Refining an antibody Fv against a Bacillaceae glyoxalase-family protein

The starting design is an antibody Fv that sits across the strands and loops of its target, a glyoxalase/fosfomycin resistance/dioxygenase domain-containing protein from Bacillaceae. All complexes here are models, and the binding outcomes are predicted from them rather than measured.

Target: MRFHHLGLEVFSIDDSLSFYCGYLQFELEQVLLLGGEKIYFLTNGGLRLELVESKEAPNMHICFEVKEFPANLPADKEYHSYENGWESCFFNNGEGQLIELLKRN

Starting design: VH: EVQLVESGGGLVQPGGSLRLSCAASGFTISDYQMNWVRQAPGKGLEWVSYIRSRGGSAYYADSVKGRFTISRDNAKNSLYLQMNSLRAEDTAVYYCARASSFYDDDDPGVALEYWGQGTLVTVSS VL: DIVMTQSPLSLPVTPGEPASISCRSSQSLLTKVGITYFDWYLQKPGQSPQLLIYLVSKRASGVPDRFSGSGSGTDFTLKISRVEAEDVGVYYCMQDKSDITFGQGTRLEIK

Structure prediction before any mutation:
Amino acid sequence: MRFHHLGLEVFSIDDSLSFYCGYLQFELEQVLLLGGEKIYFLTNGGLRLELVESKEAPNMHICFEVKEFPANLPADKEYHSYENGWESCFFNNGEGQLIELLKRN
Amino acid sequence: EVQLVESGGGLVQPGGSLRLSCAASGFTISDYQMNWVRQAPGKGLEWVSYIRSRGGSAYYADSVKGRFTISRDNAKNSLYLQMNSLRAEDTAVYYCARASSFYDDDDPGVALEYWGQGTLVTVSS
Amino acid sequence: DIVMTQSPLSLPVTPGEPASISCRSSQSLLTKVGITYFDWYLQKPGQSPQLLIYLVSKRASGVPDRFSGSGSGTDFTLKISRVEAEDVGVYYCMQDKSDITFGQGTRLEIK
């Protein structure tokens, strides 16, 4: 299991790109579509951010890459399969923090 | 084969409520952004609402915000639109539509690739 | 909200002749990542809308090559090189940069 990204829901993608890339020297790594959603990966050193536009109160999540999903995930788990062959599972860790496990194939 | 089948339309009085359903087959509904788009008789298309794939957050056009609620039931593979405080201007055919991802020439694109046949909602006294 | 304005609203054409439909947005659709989220949809008589063009110029699966899209910024065009009877319907432009909005529609008819 390895850290993959910190997920950030942002109100404005263009404003966030101006901030992270303009002020904090992040570089755009990739634009993906996961589940029909526009996903923006930014990198700076060892840190990867995932930006997704949201018009509601922004949430955050932490994503770890796995080879296989663990068997004993919390009851609120939600699995996803994507058109690029990636799979993920979202769940809360019992402390109000949203966790993603990402399986890349 | 991907299919979307709307149901639950009908005649309702102003101020009334109605719940629309969209049964999805050929894909897992929670893996895609799902949309409601409406078309008043003789008029153009108007986006109403969508629900995100991941996290299930919902978004609404200003004209329906506070009155309509989009939801999904992953076990039934179905999308819903709960419509409350209905008004005459809500009279329309309501379509559910699935956003799909396209990867072409290194640019990712998203578009409303699959549409249901629509269900008619008539709001009249 | 971004307003999408189509021209013309009605387009009678003779079969075999070209047709052109314009769409203008109230603000630029170019994102800071260089991607323009702009589509064309066709609604044939009695049918649901169907995707025609995505990302300004990319034809959806099964769309004949007589359809082409172009444009940038605020100005976009759909062209049909040789109109056929099956092309009759209402054409809608759509943006997905901010809060999905559609144009008013252009009704293409055979005269």
């Amino acid at each position: 299991m390895r850290f993959h990204h910190l997920g950030l829901e942002v109100f404005s993608i263009d404003d966030s790109l101006s901030f992270y890339c303009g002020y904090l020297q992040f570089e755009l790594e990739q634009v993906l579509l996961l589940g029909g959603e526009k996903i923006y990966f930014l990198t700076n050193g060892g840190l990867r951010l995932e930006l997704v536009e949201s018009k509601e109160a922004p949430n955050m999540h932490i994503c770890f890459e796995v080879k296989e999903f663990p068997a004993n995930l919390p009851a609120d788990k939600e699995y996803h399969s994507y058109e690029n062959g990636w799979e993920s599972c979202f769940f809360n860790n019992g402390e109000g923090q949203l966790i993603e496990l990402l399986k890349r194939n | 084969e991907v299919q979307l089948v709307e149901s639950g339309g009908g005649l309702v009085q102003p101020g009334g409520s109605l719940r629309l359903s969209c049964a999805a087959s050929g894909f897992t509904i929670s893996d895609y952004q799902m949309n409601w788009v409406r078309q008043a008789p003789g008029k153009g298309l108007e986006w109403v609402s969508y629900i995100r794939s991941r996290g299930g957050s919902a978004y609404y056009a200003d004209s329906v915000k506070g009155r309509f609620t989009i939801s999904r039931d992953n076990a039934k593979n179905s999308l819903y639109l709960q419509m409350n405080s209905l008004r005459a201007e809500d009279t329309a055919v309501y379509y559910c539509a699935r956003a799909s991802s396209f990867y072409d020439d290194d640019d990712p694109g998203v578009a409303l690739e699959y549409w249901g046949q629509g269900t008619l909602v008539t709001v009249s006294s | 909200d971004i307003v999408m304005t189509q021209s013309p609203l009605s387009l009678p054409v003779t079969p075999g002749e070209p047709a052109s439909i314009s769409c203008r947005s109230s603000q630029s659709l170019l994102t800071k990542v260089g991607i323009t989220y702009f589509d064309w949809y066709l609604q044939k008589p009695g049918q649901s809308p169907q995707l025609l063009i995505y990302l300004v110029s990319k034809r959806a699966s099964g769309v004949p090559d007589r359809f082409s899209g172009s444009g940038s910024g605020t100005d976009f065009t759909l062209k049909i090189s040789r109109v056929e009877a099956e092309d009759v319907g209402v054409y809608y432009c759509m943006q997905d940069k901010s809060d999905i909005t559609f144009g008013q529609g252009t009704r293409l008819e055979i005269k």

Residues are numbered sequentially along each chain. Heavy-chain Arg52 forms salt bridges with target Glu9 and Glu37, and heavy-chain Arg54 with target Glu50 and Glu100. CDR-H3 covers target Val31, Leu33 and Gly36, while CDR-H1 meets target His80, Ser81 and Glu83. Light-chain Val33 rests against target Leu28, Val31 and Tyr40, and CDR-L3 pairs its charges with target Asp14, Lys38 and Lys55.

1. Mutating heavy-chain Phe102 to Met and Tyr103 to Phe, with light-chain Thr31 to Phe and Lys32 to Arg, is predicted to weaken binding. In CDR-H3, phenylalanine lacks the hydroxyl that Tyr103 can offer the backbone of target Leu33. In CDR-L1, both replacements add bulk near target Asp14. Either change might be costly, but the candidate cannot be placed reliably on the target, so its contacts are unknown.

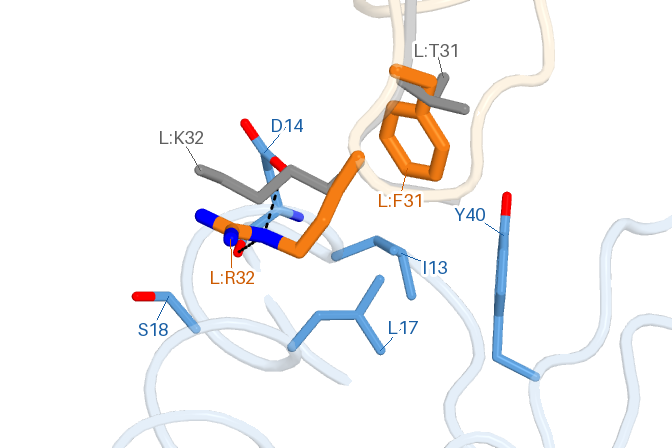
Light-chain Lys32 to Arg and Thr31 to Phe are shown near target Asp14, Leu17 and Ser18, with old side chains gray, new ones orange and target residues blue. These views use one predicted model apiece and draw its polar contacts as dashes; the text goes by what most predictions agree on, which may be fewer bonds.

2. Heavy-chain Tyr32 to Ser and Arg52 to Ile are together predicted to weaken binding. The small serine loses the ring's contact with target Glu83. Isoleucine still touches target Glu37 but cannot reproduce the arginine's salt bridges to it and to target Glu9, which probably leaves this acidic patch poorly matched.

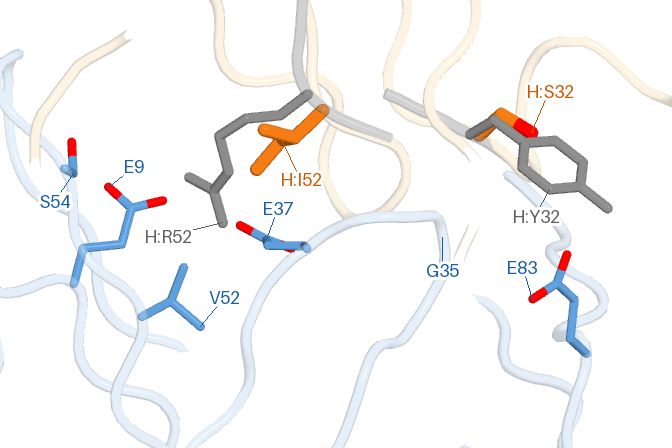
Heavy-chain Arg52 to Ile and Tyr32 to Ser appear with target Glu9, Gly35, Glu37 and Glu83.

3. With heavy-chain Ser30 to Ala and Ser101 to Gly, predicted binding is about unchanged. Position 30 hydrogen-bonds to target His80 through its backbone, which alanine preserves. Gly101 gives up the serine's contacts with target Leu33, Gly36 and Glu83 but bonds to the backbone of target Gly35, while heavy-chain Tyr32 gains a hydrogen bond to target Glu83. The gains may offset the losses, and the starting design remains the working design.

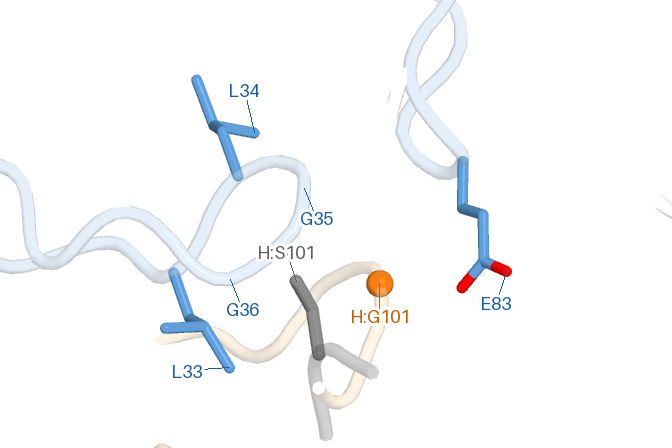
Heavy-chain Ser101 to Gly is shown beside target Leu33, Gly35, Gly36 and Glu83.

4. Heavy-chain Tyr59 to Val and Ser101 to Asp are predicted to strengthen binding. In CDR-H2, Val59 meets target Glu56, whereas the tyrosine met target Ser54 and Lys55. Heavy-chain framework Lys65 gains a salt bridge to that glutamate, and light-chain Ser98 a hydrogen bond to target Lys55. Asp101 keeps the contacts with target Leu33 and Gly36, although it puts a negative charge near target Glu83. The new polar pairings plausibly outweigh this repulsion. The candidate becomes the working design.

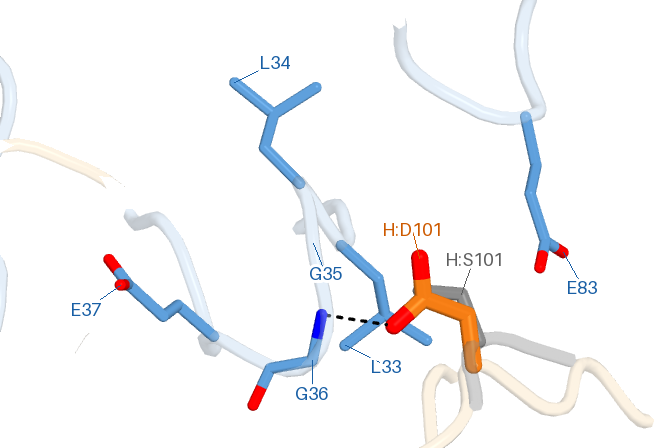
Heavy-chain Ser101 to Asp is shown beside target Leu33, Gly36 and Glu83.

5. Combining heavy-chain Tyr103 to Arg with light-chain Tyr37 to Ser, Lys97 to Leu and Asp99 to Arg is predicted to weaken binding sharply. No dependable complex emerges, so only the old contacts offer clues. The tyrosines engaged target Leu33, Lys38 and Tyr40. Leucine cannot maintain the salt bridge to target Asp14, and light-chain Arg99 would reverse the charge facing target Lys55.

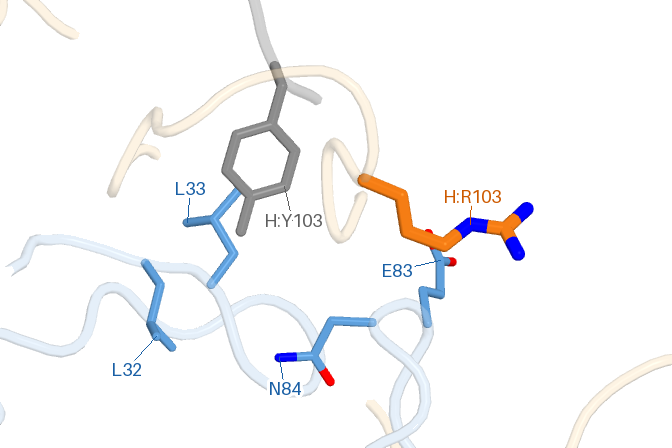
Heavy-chain Tyr103 to Arg is overlaid on the working design's pose near target Leu32, Leu33 and Glu83.

6. Heavy-chain Tyr32 to Phe and Tyr103 to Pro are predicted to weaken binding greatly. Phe32, lacking a hydroxyl, loses the hydrogen bond to target Glu83 and lies against target Gly35. Pro103 touches target Glu83 instead of covering target Leu33 and bonding to its backbone. Proline may also constrain CDR-H3 unfavorably, though the mutations' effects cannot be separated.

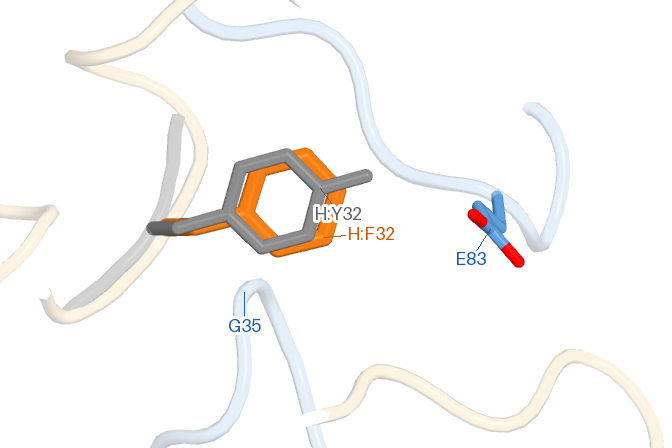
Heavy-chain Tyr32 to Phe appears with target Gly35 and Glu83.

7. A candidate carrying heavy-chain Arg52 to Lys, Asp101 to Ile and Val110 to Trp, plus light-chain Asp99 to Tyr, is predicted to weaken binding severely. Its position on the target is uncertain, making any explanation tentative. Lysine retains the charge but lacks arginine's broad hydrogen-bonding group near target Glu9. The larger CDR-H3 residues may crowd target Leu33 and Gly36, and tyrosine cannot form the salt bridge to target Lys55.

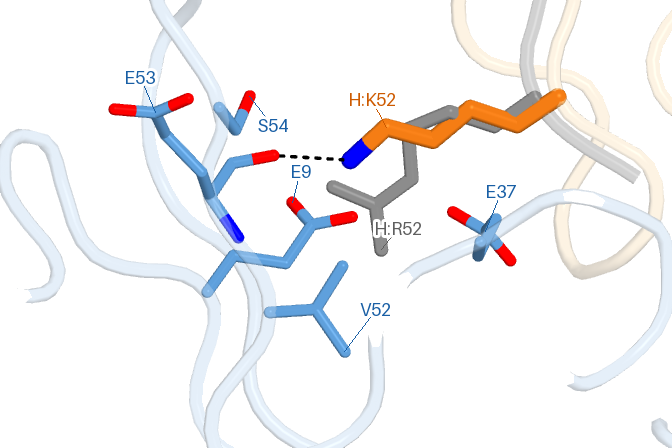
Heavy-chain Arg52 to Lys is drawn with target Glu9, Glu37, Val52 and Glu53.

8. Heavy-chain Ser30 to Asp and Ala58 to Ile, with light-chain Thr31 to Val and Lys32 to Asp, are predicted to weaken binding greatly. Light-chain Lys32 lay against target Asp14 and hydrogen-bonded to target Ser18, so an aspartate there would bring like charges together. Repulsion is a reasonable guess, but the modeled arrangement is too doubtful to confirm it.

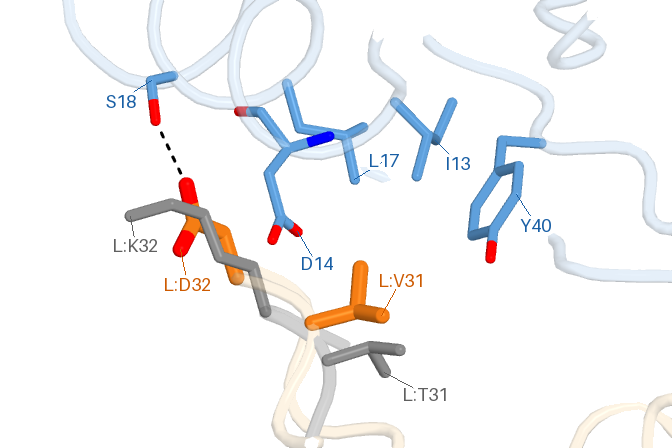
Light-chain Lys32 to Asp and Thr31 to Val appear near target Asp14, Leu17 and Ser18.

9. Changing heavy-chain Ser30 to Gly and Val110 to Gly is predicted to weaken binding. The backbone bond from position 30 to target His80 survives. Gly110, however, only grazes target Leu33, where valine covered both that residue and target Gly36. Lost nonpolar packing is a likely cause, although heavy-chain Asn74 also loses its hydrogen bond to target Glu78.

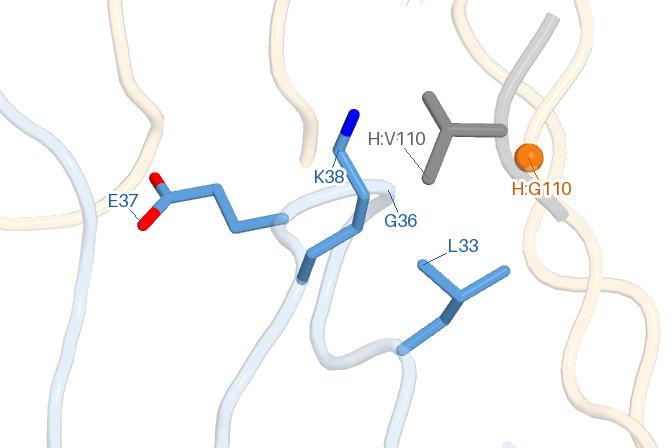
Heavy-chain Val110 to Gly is shown with target Leu33, Gly36 and Lys38.

10. Heavy-chain Tyr32 to Trp and Ala99 to Arg are predicted to strengthen binding. The broader ring loses the hydrogen bond to target Glu83 but stays against it and extends over target Gly35 and Gly36. Arg99 bonds to the backbone of target Gly36, which alanine scarcely reached, despite approaching positively charged target Lys38. Glycines leave their backbone accessible, so fuller coverage of this loop probably helps. Both mutations enter the working design.

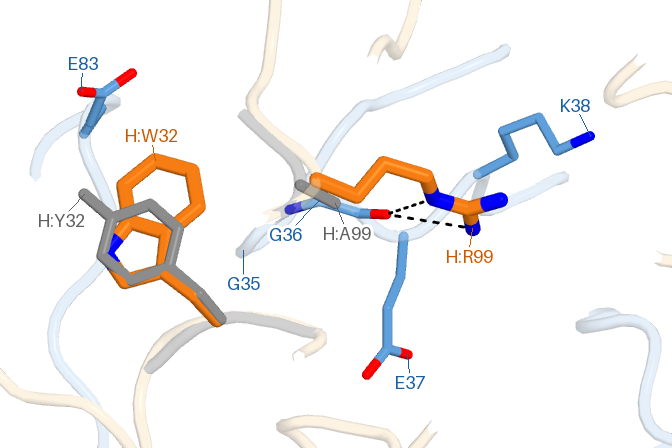
Heavy-chain Tyr32 to Trp and Ala99 to Arg appear with target Gly35, Gly36, Lys38 and Glu83.

11. Heavy-chain Ser53 to His and Ala58 to Tyr, joined by light-chain Thr31 to Arg and Val33 to Trp, are predicted to weaken binding sharply. His53 trades hydrogen bonding with target Glu37 for contact with target Tyr82, a ring that heavy-chain Arg54 no longer leans on. Trp33 leaves target Val31 and Tyr40 for target Leu17 and Cys21. Arg31 pairs with target Asp14 but nears target Lys38. The larger side chains seem to make new contacts at the expense of better ones.

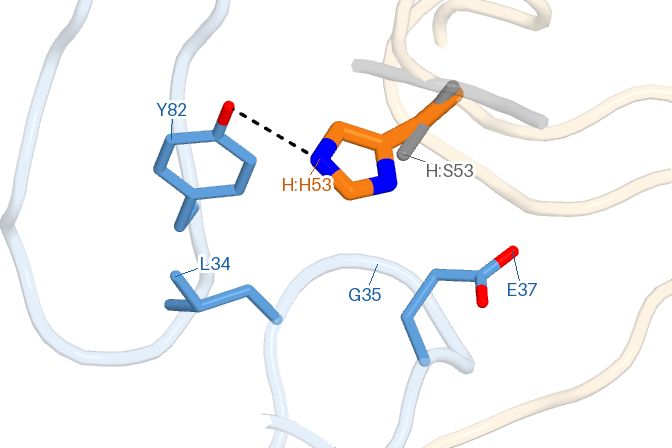
Heavy-chain Ser53 to His is drawn with target Leu34, Glu37 and Tyr82.

12. Pairing heavy-chain Ser57 to Arg with light-chain Val33 to Gly is predicted to weaken binding. Arg57 replaces a hydrogen bond to target Glu9 with a salt bridge and reaches target Ala57 and Asn59. Glycine, however, nearly vacates the hydrophobic patch of target Leu28, Val31 and Tyr40, and light-chain Tyr37 loses its bond to that tyrosine. The added polar contacts apparently cannot repay these losses.

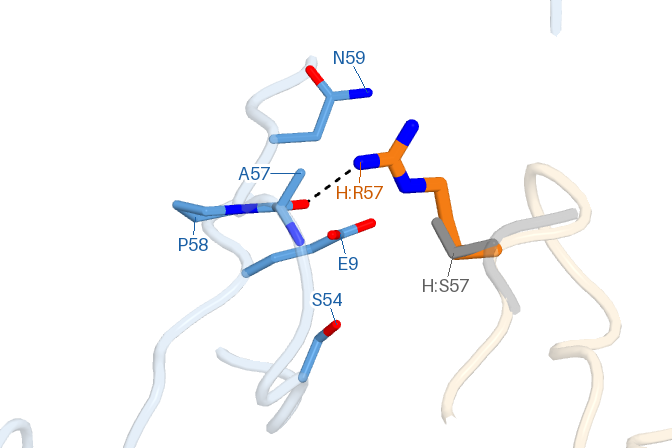
Heavy-chain Ser57 to Arg is shown near target Glu9, Ala57 and Asn59.

13. Heavy-chain Arg52 to Asn, Arg54 to Asn, Ser100 to His and Asp101 to Val are predicted to weaken binding severely. The short, neutral asparagines still make hydrogen bonds, but the salt bridges to target Glu9, Glu37, Glu50 and Glu100 disappear. Val101 loses the bonds to the backbone of target Gly35 and Gly36, and His100 finds no lasting partner. Lost charge pairing probably contributes, though no mutation is tested alone.

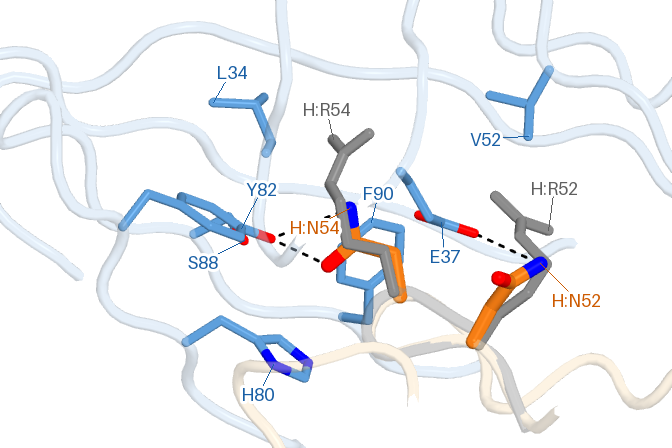
Heavy-chain Arg54 to Asn and Arg52 to Asn appear with target Glu37, Tyr82 and Phe90.

14. Heavy-chain Asp31 to Asn, Gly55 to Gln, Arg99 to Tyr and Pro108 to Val are predicted to strengthen binding. Asn31 adds a hydrogen bond to target Ser81. Where glycine made little contact, Gln55 bonds to target His61 and rests on target Phe90 and Leu98. Tyr99 lies against target Gly36 without placing a positive charge beside target Lys38, and Val108 preserves the proline's contacts with target Val31 and Leu33. Filling space and relieving repulsion may both help. This candidate becomes the working design.

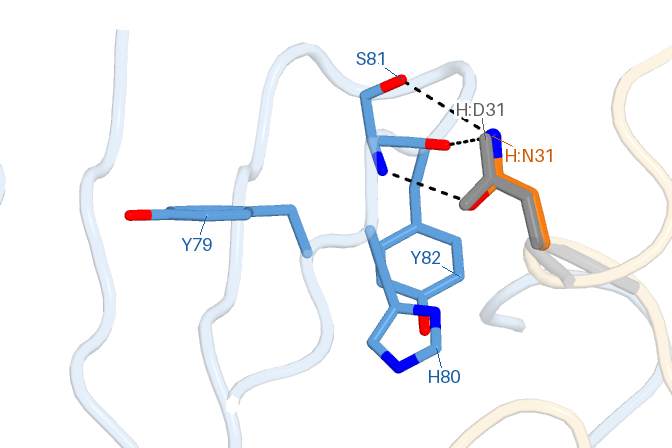
Heavy-chain Asp31 to Asn is shown beside target His80 and Ser81.

15. Mutating heavy-chain Tyr50 to Met, Arg54 to Met, Tyr99 to Leu and Tyr103 to Trp is predicted to weaken binding greatly. Met54 still touches target Phe90 but cannot pair with target Glu50 and Glu100. Met50 and Trp103 lose hydrogen bonds to the backbones of target Glu53 and Leu33, respectively, while Leu99 keeps contact with target Gly36. Nonpolar contact appears a poor substitute for these polar interactions.

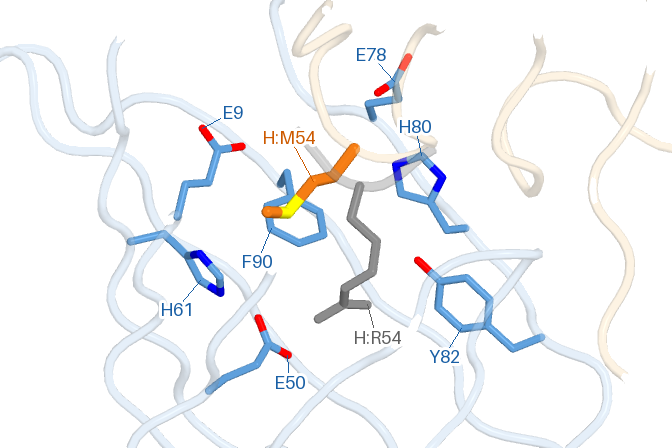
Heavy-chain Arg54 to Met is drawn with target Glu50, Tyr82 and Phe90.

16. Heavy-chain Tyr50 to Asp and Tyr103 to Lys are predicted to weaken binding. The tyrosines bonded to the backbones of target Glu53 and Leu33, whereas neither replacement holds a consistent contact. Heavy-chain Arg52 also loses its salt bridges to target Glu9 and Glu37, perhaps because the nearby aspartate competes for its charge.

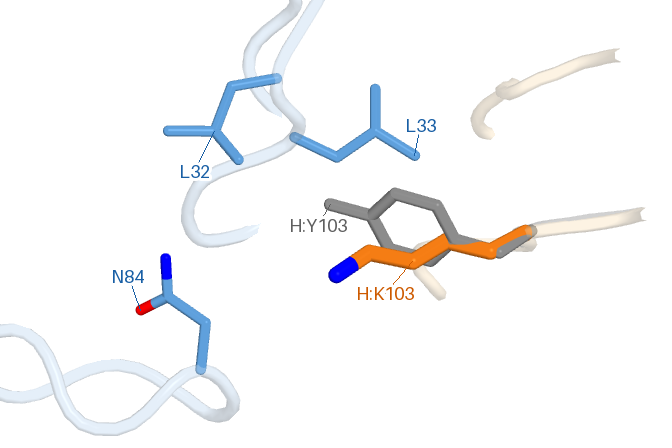
Heavy-chain Tyr103 to Lys appears with target Leu32, Leu33 and Asn84.

Candidate 14 is the best design overall, with a confidently modeled interface and predicted binding far stronger than at the start. It carries heavy-chain Asp31 to Asn, Tyr32 to Trp, Gly55 to Gln, Tyr59 to Val, Ala99 to Tyr, Ser101 to Asp and Pro108 to Val, with the light chain unchanged.

Final design: VH: EVQLVESGGGLVQPGGSLRLSCAASGFTISNWQMNWVRQAPGKGLEWVSYIRSRQGSAVYADSVKGRFTISRDNAKNSLYLQMNSLRAEDTAVYYCARYSDFYDDDDVGVALEYWGQGTLVTVSS VL: DIVMTQSPLSLPVTPGEPASISCRSSQSLLTKVGITYFDWYLQKPGQSPQLLIYLVSKRASGVPDRFSGSGSGTDFTLKISRVEAEDVGVYYCMQDKSDITFGQGTRLEIK

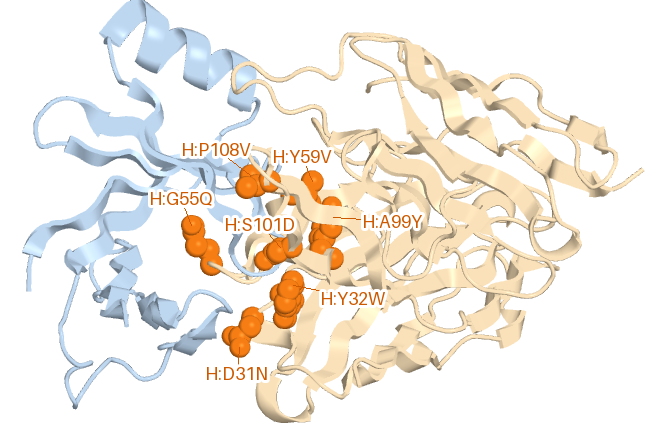
The final complex is shown with the target pale blue, the binder pale orange and side chains that differ from the start as orange spheres.

Because the mutations come in groups, the target's preferences at individual positions are inferences. The predictions favor arginines at heavy-chain 52 and 54, facing target Glu9, Glu37, Glu50 and Glu100. Nearby, they favor a long, neutral polar side chain at heavy-chain 55 and a compact one at 59, where it joins heavy-chain Lys65 at target Glu56. Around the target's glycine loop, they favor aromatic rings at heavy-chain 32 and 99 and a small hydrogen-bonding residue at 101. Heavy-chain Tyr50 and Tyr103 supply bonds to the target backbone, while valines at heavy-chain 110 and light-chain 33 suit the hydrophobic surface running from target Leu28 to Leu33.

The predictions disfavor combinations that replace those arginines or tyrosines, strip those valines to glycine, add bulk at heavy-chain 53 and light-chain 33, or set like charges against target Asp14 and Lys55. They favor adding contacts where the interface has room while keeping its central salt bridges and hydrophobic packing intact.